# A nanobody against the C-terminal surface of a VapC toxin

A binder at this site has to deal with charged, nonpolar and backbone groups lying close together. The target, a bacterial VapC family toxin from a type II toxin-antitoxin system, presents a short helix followed by a loop that runs to its C-terminus. Every binding outcome and structure described here was computed, and none was measured.

Target sequence: MRLLLDTVAFIWLVDGNTRLVESARAAITDPANELYLSAASAWEIAIKYELGRLRLRVPPHEYVVEQRRLHRINSLPITEESTLQVGKLPGLHRDPFDRILVAQAIVEGLTIVTSDRLVSMYPVRVIW

Starting nanobody: QVQLVESGGGSVQPGGSLRLSCVVSGYTITPAVAGWFRQVPGKGLEWVSGIIWEDDKTYYADSVKGRFTISQDNAKNTVYLQMNSLKPEDTAMYYCAASVRVTDGGIEIKYWGKGTQVTVSS

Modelled complex:
Amino acid sequence: MRLLLDTVAFIWLVDGNTRLVESARAAITDPANELYLSAASAWEIAIKYELGRLRLRVPPHEYVVEQRRLHRINSLPITEESTLQVGKLPGLHRDPFDRILVAQAIVEGLTIVTSDRLVSMYPVRVIW
Amino acid sequence: QVQLVESGGGSVQPGGSLRLSCVVSGYTITPAVAGWFRQVPGKGLEWVSGIIWEDDKTYYADSVKGRFTISQDNAKNTVYLQMNSLKPEDTAMYYCAASVRVTDGGIEIKYWGKGTQVTVSS
């Protein structure tokens, strides 16, 4: 499977946080699966760090790049096609970070690793 | 085998009310999320409302907020859509959808009902 981690799942993976449930962790650690983190998640991490809502031992640019490398996670760039797909989504979420992740999963054919149950209402596959 | 069966559609005058029901059957696990979509002739599928089964948190499209109420009855595995102050633009085929975990892999599968017609006209 080709997996897109949402921002929270990535942070919990890095922290070893037990809120990342065993089924999600098993999917992430399976070597048959390809892992992706969106540029949108990197952007969200940078914003939360600047606002003091996320603690990191190193700046976001070091944190994201190093932790993706350590966990074999590919960077997923945001394309024009993905941004235009956002306008076709139903109004389930208002947060632009959540909306762009769903749009990327639709366009790229990715399964989303997320604890957000409402994401299951979009035409995407979800693992948790 | 999971099945979703809608009921409660029909014809009503503008300003009237209808209550849609969707019975989710054919499995032993609790649904994760359920909701309603509609298809208006000449338009694509539009999301109407959703409910998170575990905590009853509800969500609505702006076009129906304040007029429609989604609810659920856990004992009957049923989701409801109470539609009040109906308008001609609410005329559509209404579909129930639910997300269910049917495998050990943690993958959620979305199921759809066959739909029930709602017609609002004088």

Numbering is sequential along each chain and follows no antibody scheme. Edits always refer to the binder.

## CDR3 and CDR1 along the helix and tail

The first variant was Arg101Asn/Gly106Tyr, both in CDR3. Arg101 sat near the like charge of target Arg117, and Gly106 made a backbone hydrogen bond with target Trp128. The variant was predicted to bind worse than the start and had no reliable pose. Removing an apparent repulsion was not enough, though neither edit could be blamed individually.

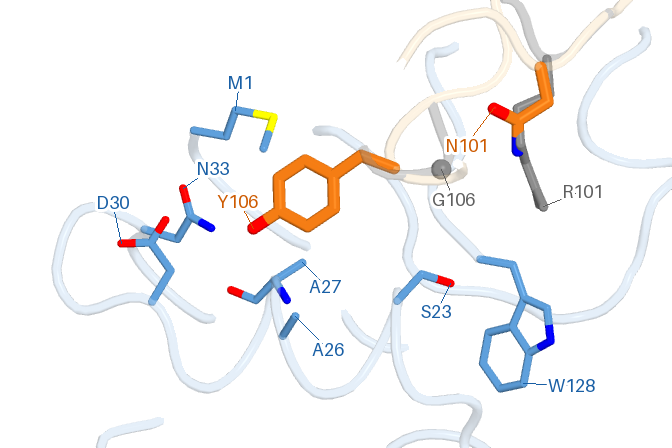
Arg101Asn/Gly106Tyr with target residues including Ser23 and Trp128, showing old side chains in gray, new ones in orange and the target's in blue. Dashes in these pictures mark polar contacts in a single prediction; the description keeps to bonds found in a majority of the models.

Ser99Trp/Lys110Trp replaced two CDR3 residues that hydrogen-bonded to the target's backbone: Ser99 at Ser120, and Lys110 at Ser120, Met121 and Tyr122. Lys110 also lay against Met121. Predicted affinity fell sharply, and the complex could not be modelled with confidence. Two indole rings may have been too bulky so near the backbone.

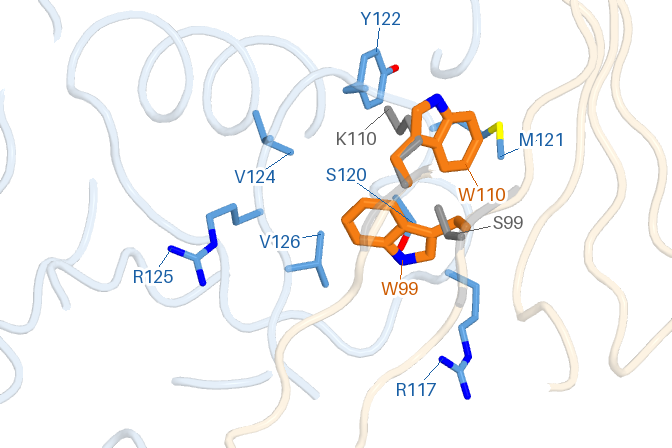
Ser99Trp/Lys110Trp laid onto the earlier pose, with target Ser120, Met121 and Tyr122.

Val33Ala/Arg101Lys shortened a CDR1 residue resting on target Arg117 and Met121, while keeping a positive charge near Arg117. The pair underperformed in silico. With no dependable pose, contacts could not explain why.

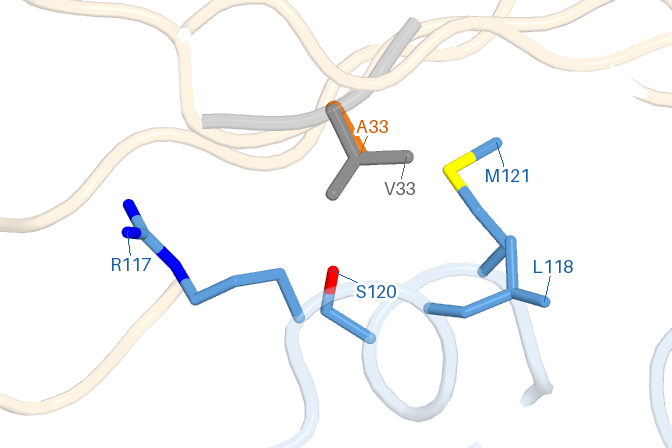
Val33Ala beside target Arg117 and Met121.

Gly106Tyr was then made alone, at the glycine bonded to target Trp128. Predicted affinity was essentially unchanged, and the starting design stayed in place. The tyrosine lost the backbone bond but leaned on target Ser23, perhaps an even trade. This suggested that the first variant's loss came from Arg101Asn or from the combination.

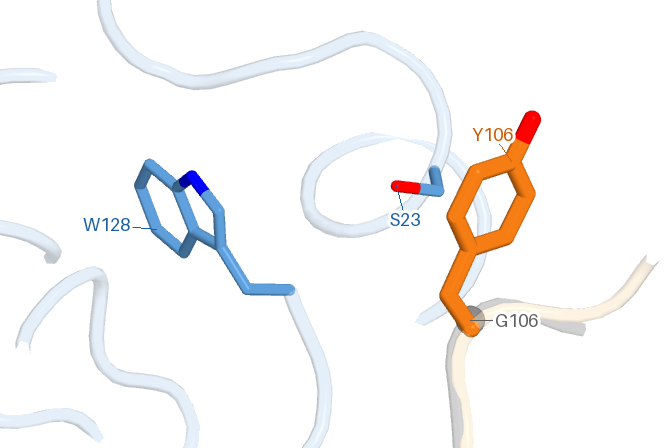
Gly106Tyr with target Ser23 and Trp128.

Glu108Ser/Lys110Phe removed two charges from CDR3. Glu108 had a salt bridge to target Arg117, a hydrogen bond to Ser120 and a backbone bond to Val126, while Lys110 reached the backbone from Ser120 to Tyr122. The predicted effect was positive, and this became the best design so far. Ser108 kept only the backbone bond, and Phe110 settled against target Met121, Tyr122 and Pro123. Binder Val33 and Ser99 now packed against Ser120, and Arg101 no longer sat near Arg117. An aromatic ring plausibly suited this largely nonpolar patch, but the credit belonged to the pair.

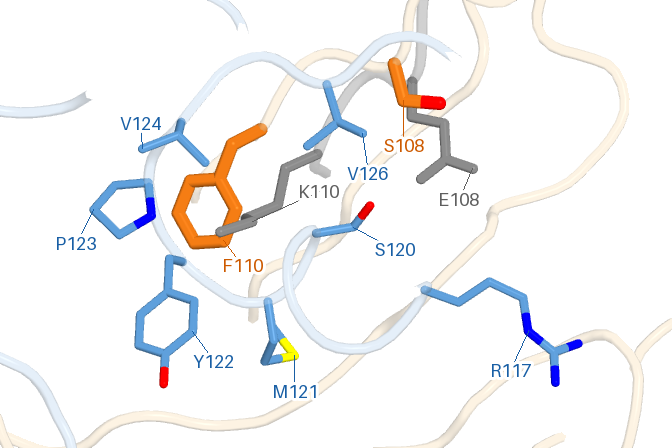
Glu108Ser/Lys110Phe with target Arg117, Met121, Tyr122, Pro123 and Val126.

Phe110Tyr added a hydroxyl to the ring lying on target Met121, Tyr122 and Pro123. This variant was predicted to bind far worse, and no trustworthy pose emerged. The hydroxyl may have lacked room or a hydrogen-bonding partner.

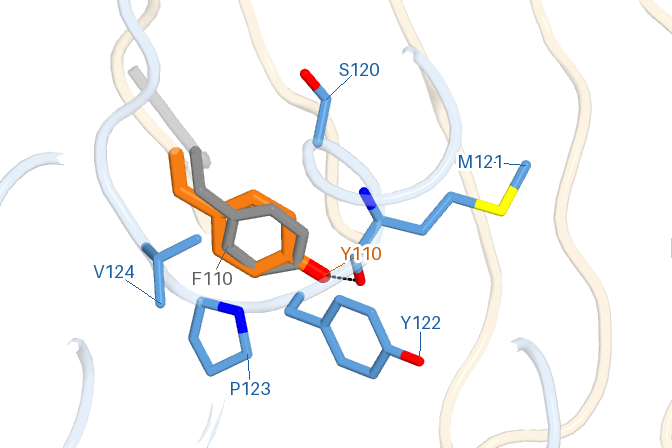
Phe110Tyr with target Met121, Tyr122 and Pro123.

## The CDR3 segment at the target's chain ends

Gly105Ser changed a residue that only grazed target Ser23 and Ile127. The predicted effect was neutral, and the edit was not kept. Serine made the same faint contacts, as might be expected at the rim of an interface.

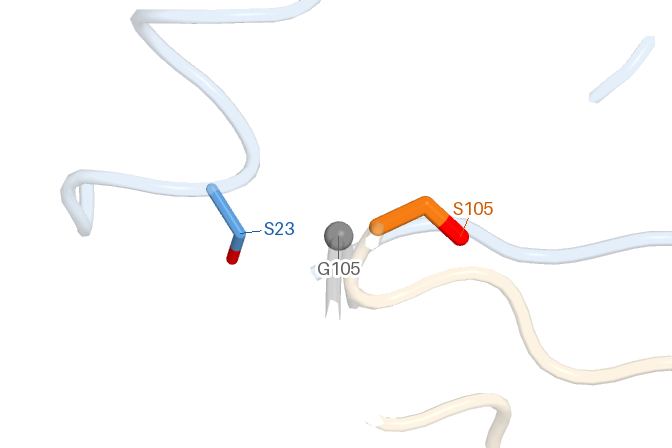
Gly105Ser near target Ser23.

Next door, Gly106Met put a flexible side chain on the glycine bonded to target Trp128. Predicted affinity fell. Like tyrosine earlier, methionine gave up the backbone bond and touched Ser23. Glycine may allow a backbone shape that favors this bond, although the contacts did not explain why methionine fared worse than tyrosine had in the starting design.

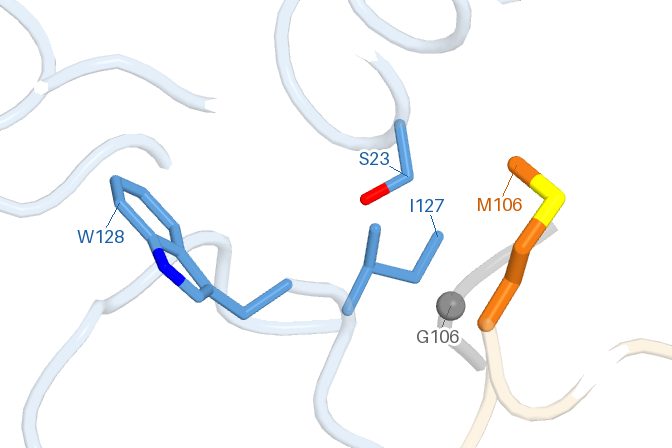
Gly106Met with target Ser23, Ile127 and Trp128.

Ile107Leu moved the branch point of a side chain nestled against target Met1, Arg125 and Ile127. It outperformed the best design so far in silico and was carried forward. Leucine stayed on Met1 and Ile127, while the Arg125 contact dropped out in this model. No new contact explained the gain, so leucine's shape may simply have fitted these nonpolar neighbors better.

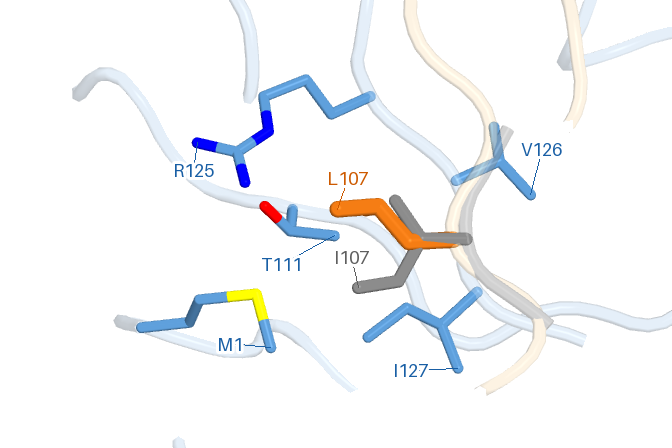
Ile107Leu with target Met1, Arg125 and Ile127.

## The surface around Ser120 and Pro123

Phe110Asn put a small amide in place of the ring on target Met121, Tyr122 and Pro123. Predicted affinity dropped steeply. Asn110 held no consistent contact, and the surrounding interface shifted. Binder Val33 moved from Ser120 to Arg117, Phe37 met Met121, and Ser99 hydrogen-bonded to Ser120. Binder Asp55 lost its salt bridge to Arg117, and Tyr59 left Met121. The ring had probably helped seat its neighbors as well as covering its own patch.

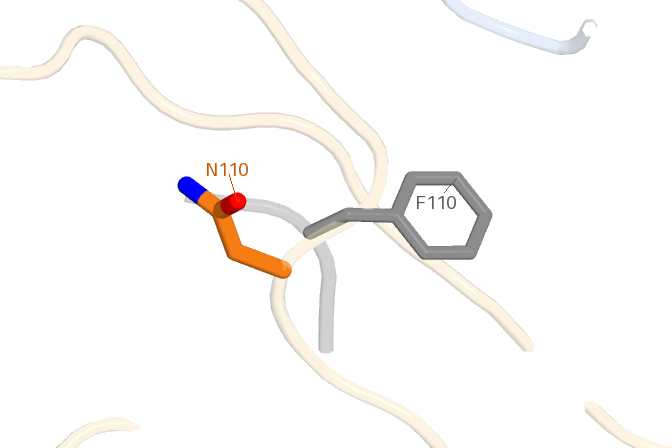
Phe110Asn, with the earlier binder laid onto the variant's pose.

In CDR2, Gly50His added a ring where the binder had just brushed target Met121. The predicted effect was strongly negative. His50 hydrogen-bonded to the backbone of target Tyr122 and Val124 and touched Pro123, but the nanobody sat in a different pose. The original arrangement probably had no room for histidine, and the new bonds did not appear to compensate.

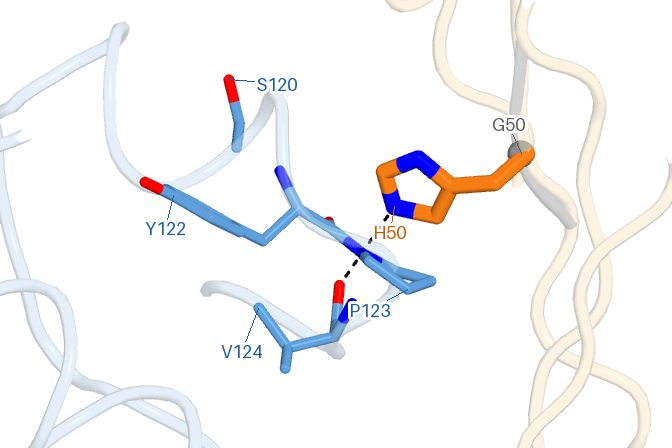
Gly50His with target Tyr122, Pro123 and Val124, the earlier binder laid onto the variant's pose.

Val33Ala returned on its own, trimming a side chain that now rested on target Ser120 and Met121. The variant was predicted to bind better and became the best design so far. Alanine kept those contacts, and binder Ile52 gained packing on target Leu118, suggesting that the smaller residue let the helix sit more snugly. The earlier loss with Val33Ala/Arg101Lys could have reflected either the lysine or the different CDR3 sequence at that stage.

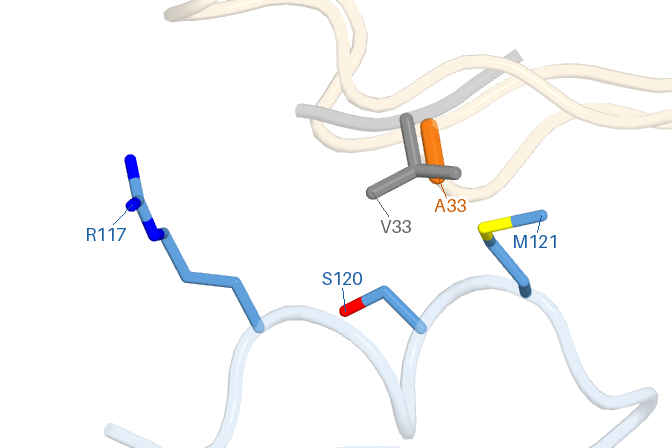
Val33Ala with target Arg117, Ser120 and Met121.

Ser99Asp introduced a negative charge at the serine lying against target Ser120. It underperformed badly in silico, with no credible pose. A carboxylate is costly to bury and cannot donate a hydrogen bond to a backbone carbonyl. Together with the earlier tryptophan pair, this hinted at a tight space suited to a small, neutral residue.

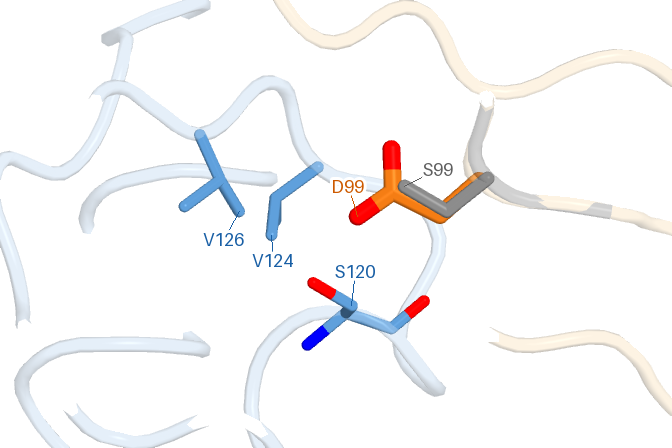
Ser99Asp laid onto the earlier pose, with target Ser120, Val124 and Val126.

## CDR3 along the C-terminal loop

Gly105Lys placed a long, charged side chain at the position skimming target Ser23 and Ile127. Predicted affinity held level, and glycine was retained. Lysine's contacts were as marginal as serine's had been, so side chains here probably pointed toward solvent.

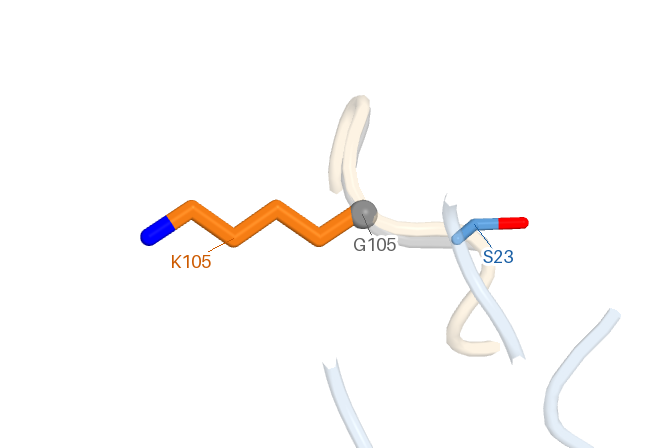
Gly105Lys near target Ser23.

Leu107Asn/Phe110Met altered two nonpolar contacts. In the best design so far, Leu107 lay against target Met1, Arg125 and Ile127, and Phe110 against Tyr122 and Pro123. The pair was predicted to bind much worse, and its placement was uncertain. A polar amide on a greasy surface and the loss of a flat ring were both plausible causes, but they could not be separated.

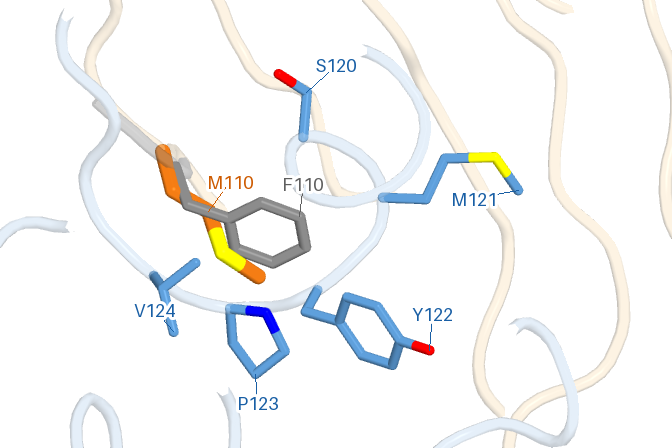
Phe110Met laid onto the earlier pose, with target Met121, Tyr122 and Pro123.

Ser108His enlarged the residue whose backbone bonded to target Val126. The predicted effect was negligible, and serine stayed. Histidine preserved the bond and added packing on Val126. Glutamate, serine and histidine had all made this bond, suggesting that the position contributed mainly through its backbone.

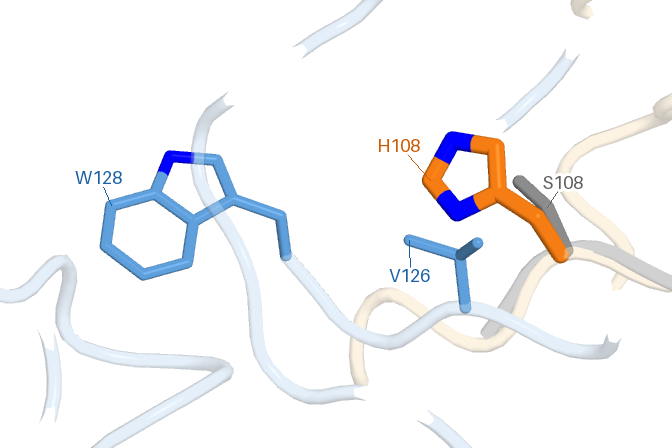
Ser108His with target Val126 and Trp128.

## What the site asks of a binder

The best design overall carried Val33Ala/Ile107Leu/Glu108Ser/Lys110Phe. It was predicted to bind far better than the start, with a confidently modelled interface.

Final nanobody: QVQLVESGGGSVQPGGSLRLSCVVSGYTITPAAAGWFRQVPGKGLEWVSGIIWEDDKTYYADSVKGRFTISQDNAKNTVYLQMNSLKPEDTAMYYCAASVRVTDGGLSIFYWGKGTQVTVSS

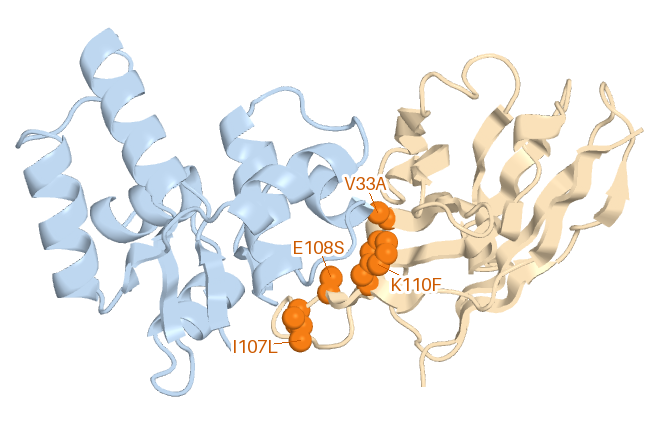
The final complex, with the target pale blue, the binder pale orange and the side chains that differ from the start as orange spheres.

The predictions favored well-fitted nonpolar contacts on the target's C-terminal loop: phenylalanine at binder position 110 against Tyr122 and Pro123, and leucine at 107 against Met1, Arg125 and Ile127. Backbone hydrogen bonds ran alongside, from binder Gly106 to target Trp128 and from Ser108 to Val126. Position 108 accepted serine or histidine, and position 105 tolerated both substitutions tried.

Facing the helix at target Ser120 and Met121, the models favored small, neutral binder residues: Ala33, Gly50 and Ser99. Binder Trp47, Ile52 and Tyr59 covered the surface formed by target Pro90, Leu92, Leu118 and Met121, while Glu54 and Asp55 formed salt bridges with Arg117. These five positions were never edited, so their importance was inferred from the modelled structure alone.

The predictions argued against a hydroxyl on the ring at 110 or a small polar residue in its place, and against bulk at 50, negative charge at 99 and methionine at 106. Both variants that changed Arg101 also lost predicted affinity, though neither isolated that edit. Overall, the models favored a close fit that preserved the pose over simply adding polar contacts.